# Designing a minibinder for a bacterial DUF3467 protein

Our target was a bacterial protein containing DUF3467, a domain of unknown function. Every structure and outcome I describe was predicted by computation, and none was measured.

The target sequence: MAAEKPKKQENTEKQGLALPLEWYVPESIISRYATNMAVQFSGQEFIISFFEARPPLVIGSPDVVKKELEQMQAVRAECVARIIVSKERMPVFVNVLQQQIQRSLGHVDEEPD

The starting binder, 75 residues long: SDQRAIRKLQKLLKMAIDNDLRRWMRRLFYVMKGMKREDVAEIFSALSPRQKRRLMRVLKEEGEKWLIDVLKSVM

Backbone model:
Amino acid sequence: MAAEKPKKQENTEKQGLALPLEWYVPESIISRYATNMAVQFSGQEFIISFFEARPPLVIGSPDVVKKELEQMQAVRAECVARIIVSKERMPVFVNVLQQQIQRSLGHVDEEPD
Amino acid sequence: SDQRAIRKLQKLLKMAIDNDLRRWMRRLFYVMKGMKREDVAEIFSALSPRQKRRLMRVLKEEGEKWLIDVLKSVM
């Protein structure tokens, strides 16, 4: 077994489920950086799309690239991941995200600046 | 040199810093290294203190020695 097992395996036995969940992340899953998110609702499902804002692919000297950036009218965002979530499960996922955000905000920065 | 170009680059740099757009910052660093020092200093001078601190961190991670020197001159 991989040395990087999730630590959650010890907690699942207290949930009252007939069988605990076994969490596994295949090595083929690649982390992707996201800068923007769009959420669409269609019928009974949410489509969650993650995007990364990327500069245009312009090859040339610094002056050539500078001139191309001067002419830009919009920042292009490319989709890097998309998932579908049922209407019933979406509130559960939102709660998980909110709990993690609250944990990050609960740390008081006492370092002088 | 052209004030419109400087203002555009300022807007793009602020956007890139505020949204942590690393690929955008690398592209902007490439462009700025081809510009006059005084123009780059003008671009950096428009940044807030928080933006300057964030930029300094990225410049150090990317090893951009010349740009670090310019940023220090306006911090």
């Amino acid at each position: 077994m991989a040395a990087e097992k999730p630590k959650k395996q010890e907690n699942t036995e207290k949930q009252g489920l007939a069988l605990p969940l076994e969490w596994y992340v295949p090595e083929s899953i690649i982390s992707r950086y996201a800068t923007n998110m769009a959420v669409q609702f269609s019928g009974q499902e949410f489509i969650i799309s993650f995007f990364e804002a990327r500069p245009p692919l312009v090859i040339g000297s610094p002056d050539v690239v500078k001139k191309e950036l001067e002419q830009m009218q919009a920042v292009r965002a490319e989709c890097v991941a998309r998932i579908i979530v049922s209407k019933e499960r979406m509130p559960v996922f939102v709660n998980v995200l909110q709990q993690q955000i609250q944990r990050s905000l609960g740390h008081v920065d006492e370092e002088p600046d | 040199s052209d004030q419109r170009a400087i203002r555009k680059l300022q807007k793009l740099l602020k956007m890139a810093i505020d949204n942590d757009l690393r690929r955008w910052m690398r592209r902007l660093f490439y462009v700025m290294k081809g510009m006059k020092r005084e123009d780059v200093a003008e671009i950096f001078s428009a940044l807030s203190p928080r933006q300057k601190r964030r930029l300094m961190r990225v410049l150090k991670e990317e090893g951009e020695k010349w740009l670090i020197d310019v940023l220090k001159s306006v911090m």

On the target, the site ran from Tyr33, Thr35 and Asn36, past Glu52 and Ala53 on a strand, to a loop carrying Arg54, Pro55 and Pro56. It continued along a helix bearing Val65, Lys66, Leu69 and Glu70, and into a loop with Met72 and Val75. The binder met it mainly through helices 1 and 2. A script made each design from the running best, initially the starting binder.

## Polar contacts around the site

We begin with Lys8Asn + Arg23Asp. Lys8 had hydrogen-bonded to the backbone of target Met72, while Arg23 formed a salt bridge with target Glu52, close to the like-charged Arg54. Predicted affinity was lower, and the binder could not be placed reliably. Asparagine may have been too short, or aspartate repelled by Glu52, but the edits were not separated.

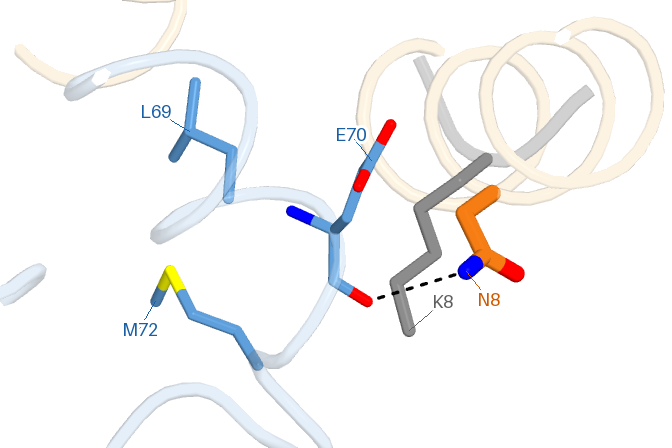
Lys8Asn near target Leu69, Glu70 and Met72, with the old side chain gray, the new one orange and target residues blue. Throughout, dashed lines are the polar contacts of just the one model drawn; the text counts only contacts that most of the models share.

Asn19Gln lengthened an amide side chain that only grazed target Thr35. This design came out behind in the prediction. It yielded no dependable binding geometry, and so faint a contact did not explain why.

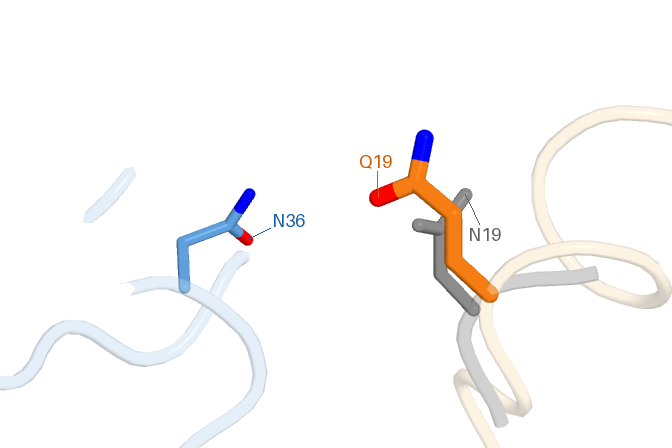
Asn19Gln beside target Asn36.

## Helix 2 and the target's prolines

Next came Arg27Leu + Gln51Glu. Arg27 had lain against target Pro55 and Val65 and hydrogen-bonded to the backbone of Val58, while binder Gln51 had no lasting target contact. The predicted gain was large, and both edits entered the running best. Leu27 nestled among target Pro55, Pro56, Val65 and Leu69, and binder Leu12 now reached Leu69 too, although binder Asp20 lost its backbone bond to target Tyr33. These nonpolar surroundings probably suited leucine better than a charge. Binder Glu51 stayed off the interface, but I cannot exclude its contribution.

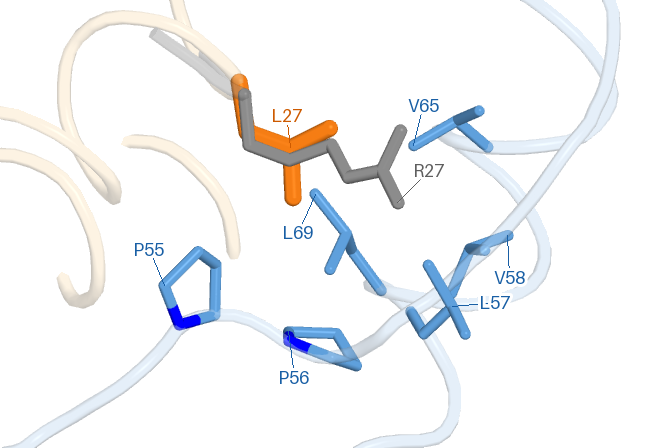
Arg27Leu among target Pro55, Pro56, Val58, Val65 and Leu69.

Now consider Trp24Tyr + Leu27Ala + Gly34Ala. Trp24 had spanned the target's Pro55, Pro56, Leu69, Met72 and Val75 and hydrogen-bonded to its Arg54 backbone. Leu27 filled the adjoining patch, and Gly34 brushed target Pro62. Predicted binding was greatly reduced, with no convincing complex. Shrinking two central side chains plausibly removed too much nonpolar packing.

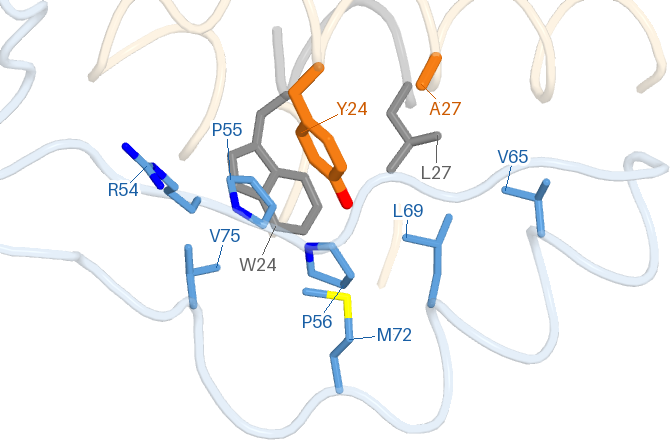
Trp24Tyr + Leu27Ala with target Arg54, Pro55, Pro56, Val65 and Leu69.

## Helix 1 and the following loop

Lys8His replaced a lysine that rested on target Glu70 and bonded to the Met72 backbone. Predicted binding was essentially unchanged, so lysine stayed. Histidine kept those contacts and also bonded to the backbone of target Leu69. An extra hydrogen bond need not pay, since its partners must first give up water.

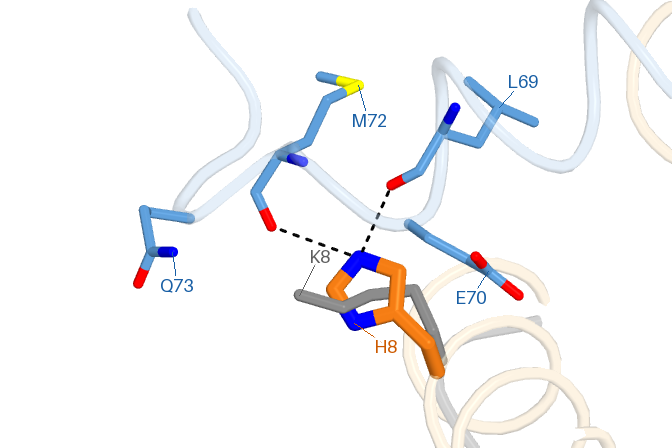
Lys8His beside target Leu69, Glu70 and Met72.

Leu21Gly removed a loop side chain that sat against target Thr35 and Ala53. Predicted affinity was higher, and this became the running best. Glycine hardly reached Thr35, but binder Asn19 settled against it, and binder Asp20 bonded to target Tyr33 through both backbone and side chain. My reading is that a smaller, more flexible residue let its neighbors fit better.

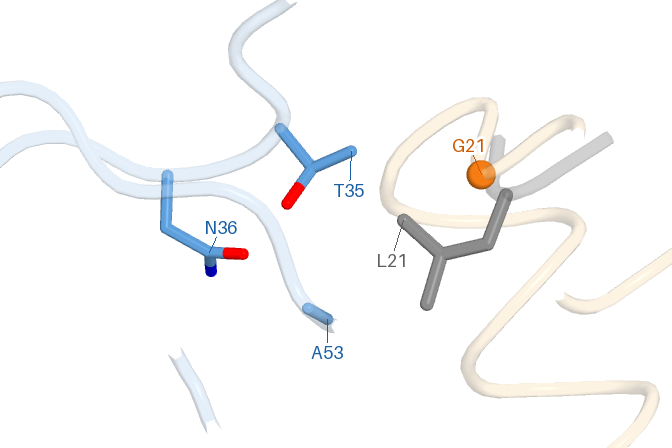
Leu21Gly near target Thr35, Asn36 and Ala53.

## The nonpolar center and its charged flanks

Met15Val + Trp24Phe + Val31Trp altered the central tryptophan, a methionine touching target Val75, and a valine touching target Val65 and Lys66. The result was expected to be a much weaker binder, and no trustworthy arrangement emerged. Phenylalanine lacks tryptophan's hydrogen-bonding NH, valine has less reach than methionine, and the new tryptophan may have crowded the target helix. Any of these could have mattered.

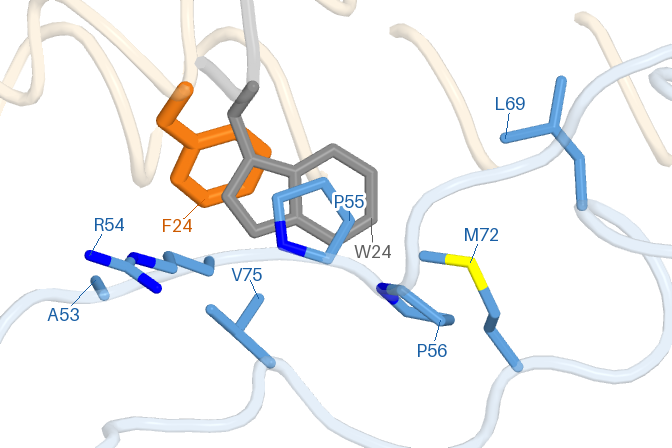
Trp24Phe among target Arg54, Pro55, Pro56, Leu69, Met72 and Val75.

In Ala5Leu + Arg23Met, the alanine had touched target Lys66, and the arginine had paired with target Glu52 while leaning on Pro55. This was a predicted loss. Leu5 still met Lys66, and Met23 lay against target Arg54 and Pro55 without the salt bridge, a likely cost. Other contacts shifted as well, with binder Leu27 leaving target Leu69.

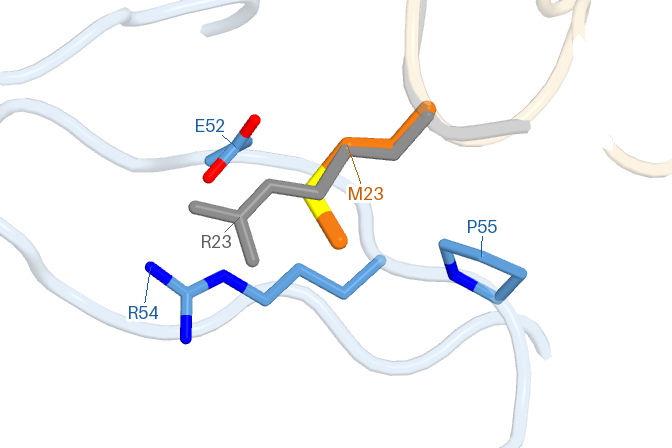
Arg23Met with target Glu52, Arg54 and Pro55.

Ala5Arg + Lys8Asp changed the alanine against target Lys66 and the lysine bonded to target Met72. It came out far behind in the prediction, without a credible placement. Repulsion is a reasonable guess, between arginine and target Lys66 or between aspartate and target Glu70.

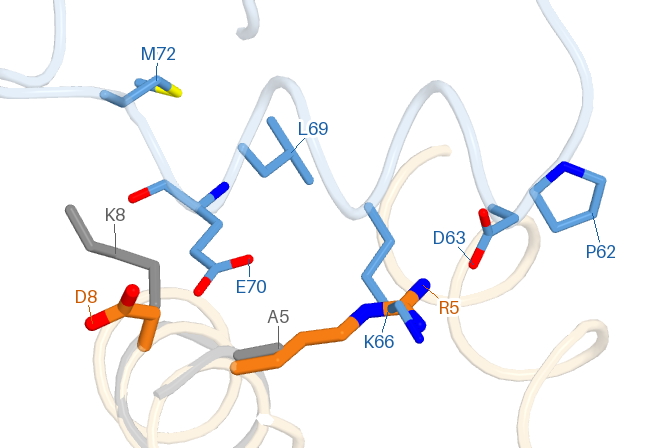
Ala5Arg + Lys8Asp laid onto the earlier design's pose, near target Lys66, Glu70 and Met72.

Asn19Ser + Arg23Tyr replaced the partners of target Thr35 and Glu52, respectively. Predicted binding was reduced. Serine scarcely reached Thr35, and tyrosine rested on target Glu52 and Pro55 with no charge to offer. Either loss may have outweighed a new contact between binder Arg22 and target Tyr33.

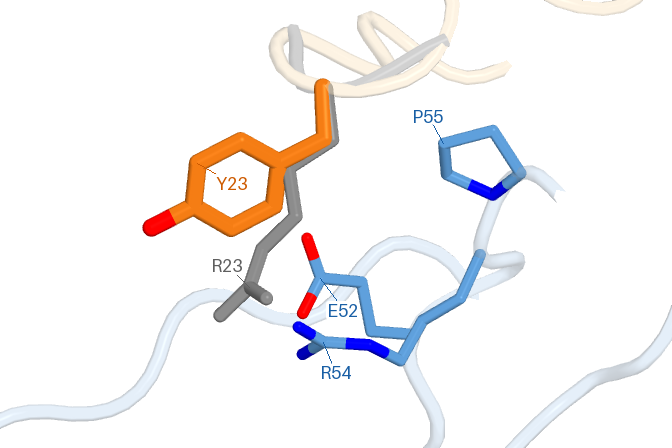
Arg23Tyr with target Glu52, Arg54 and Pro55.

## Along helix 1

Leu12Tyr put an aromatic ring where leucine had touched target Leu69. The prediction came out about level, and the edit was not kept. Tyrosine bonded to the Leu69 backbone and spread onto target Met72 and Val75, so there seemed to be room, but the added contacts brought no evident benefit.

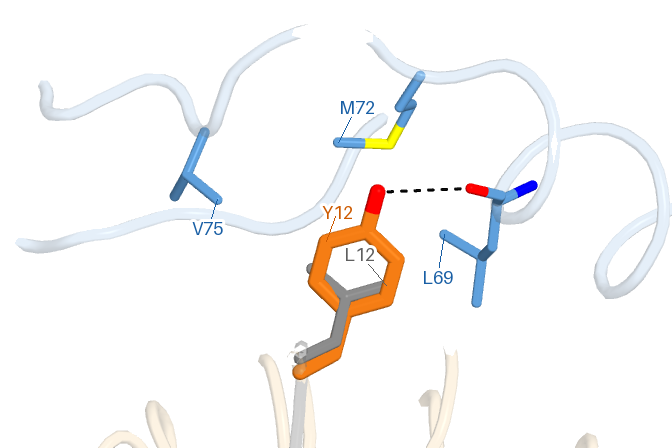
Leu12Tyr against target Leu69, Met72 and Val75.

Asn19Gln then returned, this time with the asparagine seated against target Thr35. Predicted affinity hardly moved, and asparagine stayed. Glutamine simply kept that contact. Recall that the same edit was a predicted loss in the starting binder: its effect depended on the surrounding design.

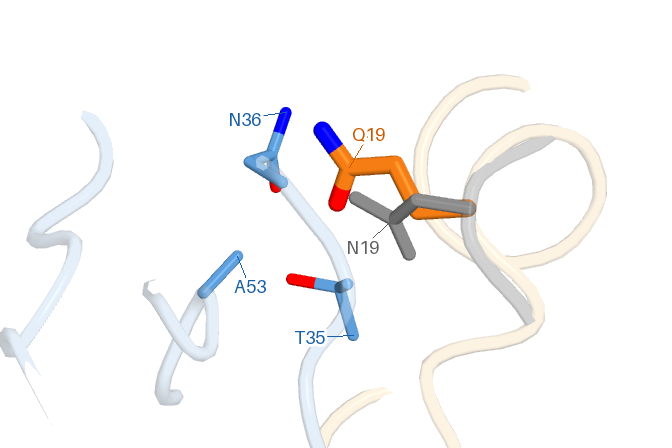
Asn19Gln near target Thr35, Asn36 and Ala53.

Asp2Pro + Asp20Pro replaced one aspartate that skimmed target Lys66 and another that hydrogen-bonded to target Tyr33. The predicted loss was large. Neither proline held a target contact, binder Met15 left target Val75, and binder Arg23 no longer packed against target Glu52. Proline restricts the backbone and has no amide hydrogen, so I suspect the loop edit, though it was not tested alone.

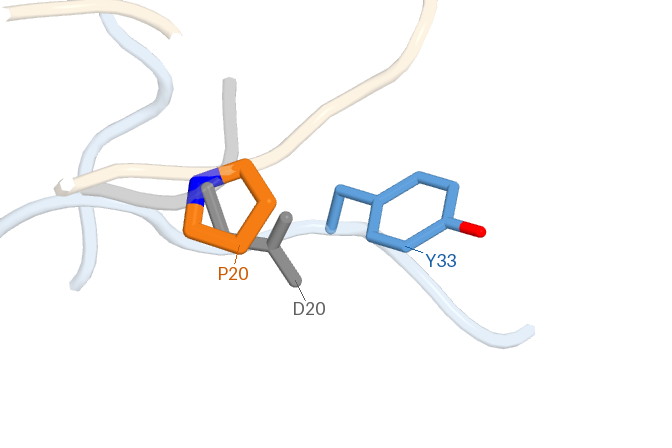
Asp20Pro beside target Tyr33.

With Ala5Asn, the methyl group against target Lys66 became a larger, polar side chain. This design was expected to be a weaker binder. Asparagine lay against target Glu70 instead, and binder Leu12 lost target Leu69. Perhaps a small residue let helix 1 sit closer, which would also fit the designs with leucine or arginine here.

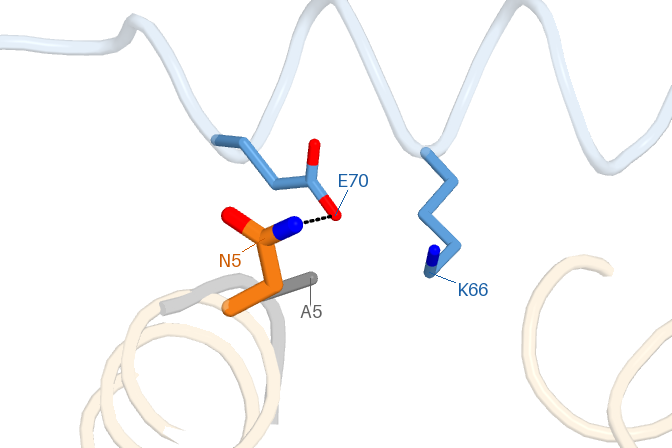
Ala5Asn with target Lys66 and Glu70.

## Helix 2 and its approaches

Take Gly21Asn + Arg23Ala + Leu27Ile. Gly21 had grazed target Thr35, Arg23 had paired with target Glu52, and Leu27 had covered target Pro55, Val65 and Leu69. Predicted affinity was lower. Asn21 met Thr35 and bonded to the backbone of target Ala53, but the salt bridge vanished and isoleucine missed Leu69. Those losses, or a stiffer loop, could have been responsible.

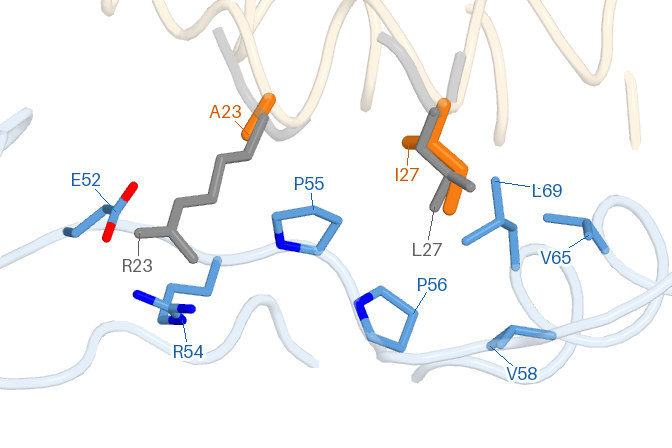
Arg23Ala + Leu27Ile with target Glu52, Pro55, Val65 and Leu69.

Asn19Gln + Gly34Ala enlarged residues that sat against target Thr35 and brushed target Pro62. Predicted binding was effectively unchanged, and neither edit was carried forward. Glutamine bonded to target Asn36 and alanine settled on Pro62, while binder Leu9 lost target Lys66, perhaps an even trade.

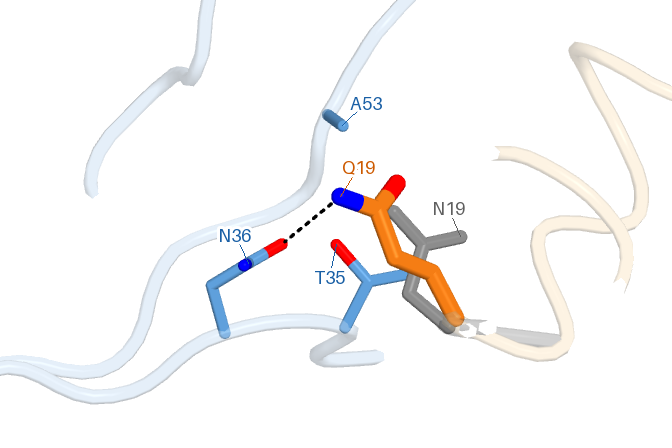
Asn19Gln with target Thr35, Asn36 and Ala53.

In Arg4Tyr + Leu27Lys, the arginine had only just reached target Glu70, while the leucine occupied its nonpolar patch. Predicted affinity was far lower, and the binder's position was uncertain. Burying lysine's charge seems the likelier cause, echoing the original arginine at 27, although the tyrosine could have contributed.

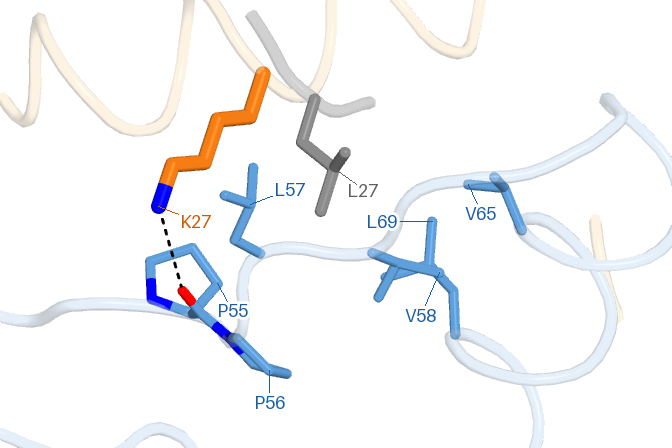
Leu27Lys among target Pro55, Pro56, Val65 and Leu69.

## The edges of the site

Lys8Ile + Asn19Thr changed the residues that bonded to target Met72 and lay against target Thr35. There was neither a clear predicted gain nor a loss, so the running best stood. Isoleucine rested on target Glu70, threonine kept Thr35, and binder Leu9 lost target Lys66. The lysine's hydrogen bond was apparently dispensable here.

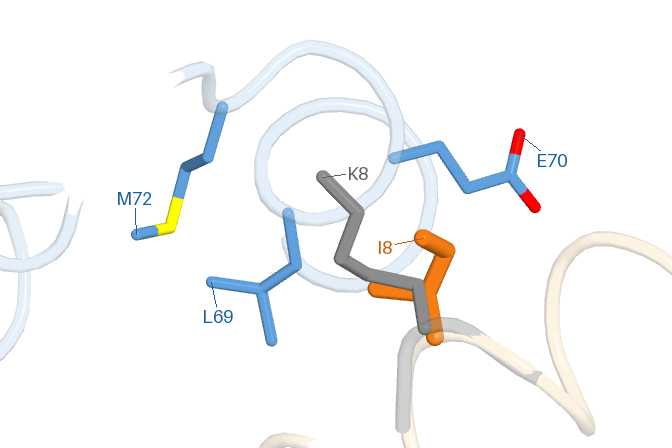
Lys8Ile near target Leu69, Glu70 and Met72.

Asn19Gln + Arg22Phe + Leu59Ala involved the asparagine on target Thr35, an arginine just reaching target Tyr33, and a helix 4 leucine with no persistent target contact. Predicted binding was improved, and all three edits joined the running best. Phe22 lay against Tyr33, Gln19 added a bond to target Asn36, and binder Arg4 formed a salt bridge with target Glu70. Binder Asp20 kept only its backbone bond to Tyr33. Aromatic packing is an attractive explanation, since glutamine had brought no gain before, but no design isolated it.

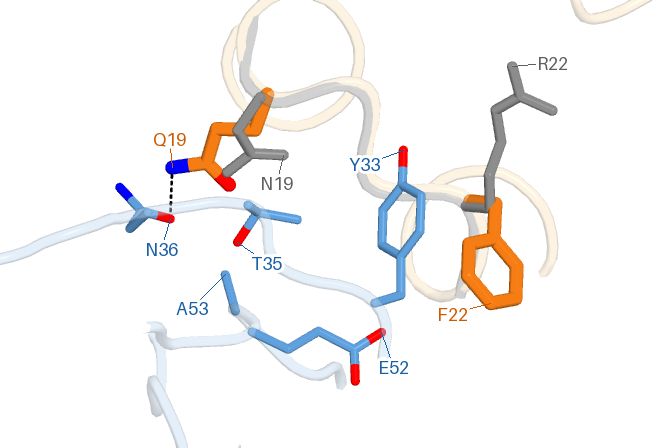
Asn19Gln + Arg22Phe with target Tyr33, Thr35 and Asn36.

## The whole interface

That design was the overall best, far ahead of the start in the prediction and with a confidently modelled interface. It carried Asn19Gln + Leu21Gly + Arg22Phe + Arg27Leu + Gln51Glu + Leu59Ala.

Its sequence: SDQRAIRKLQKLLKMAIDQDGFRWMRLLFYVMKGMKREDVAEIFSALSPREKRRLMRVAKEEGEKWLIDVLKSVM

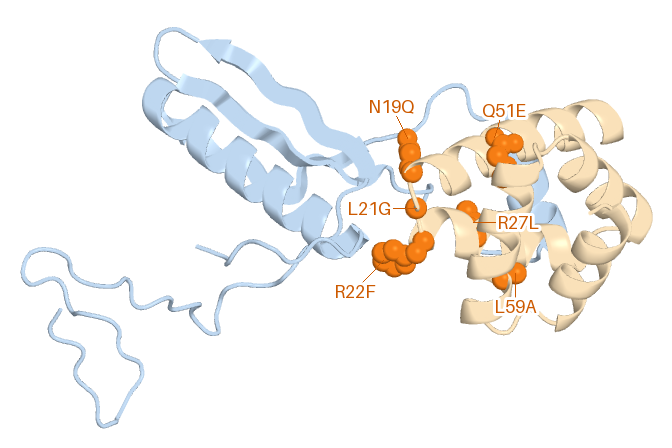
The final complex, with the target pale blue, the binder pale orange and side chains that differ from the start as orange spheres.

So what did this target want? The predictions favored a nonpolar center, with binder Trp24 and Leu27 covering the target's prolines and Leu69. Binder Tyr30 and Val31 extended that surface over target Val65, and binder Met15 covered target Val75, though none was tested alone. Around the center, the predictions favored a small residue at binder position 5, glycine at 21, a positive charge at 23 for target Glu52, and probably an aromatic ring at 22 for target Tyr33. Binder positions 8, 12 and, in later designs, 19 accepted some variety.

Much of the evidence came from combined edits, but the predictions argued against shrinking the central side chains, placing a charge at 27, putting aspartate at 8 or 23, or introducing proline at 20, where the binder's backbone held on to the target's Tyr33.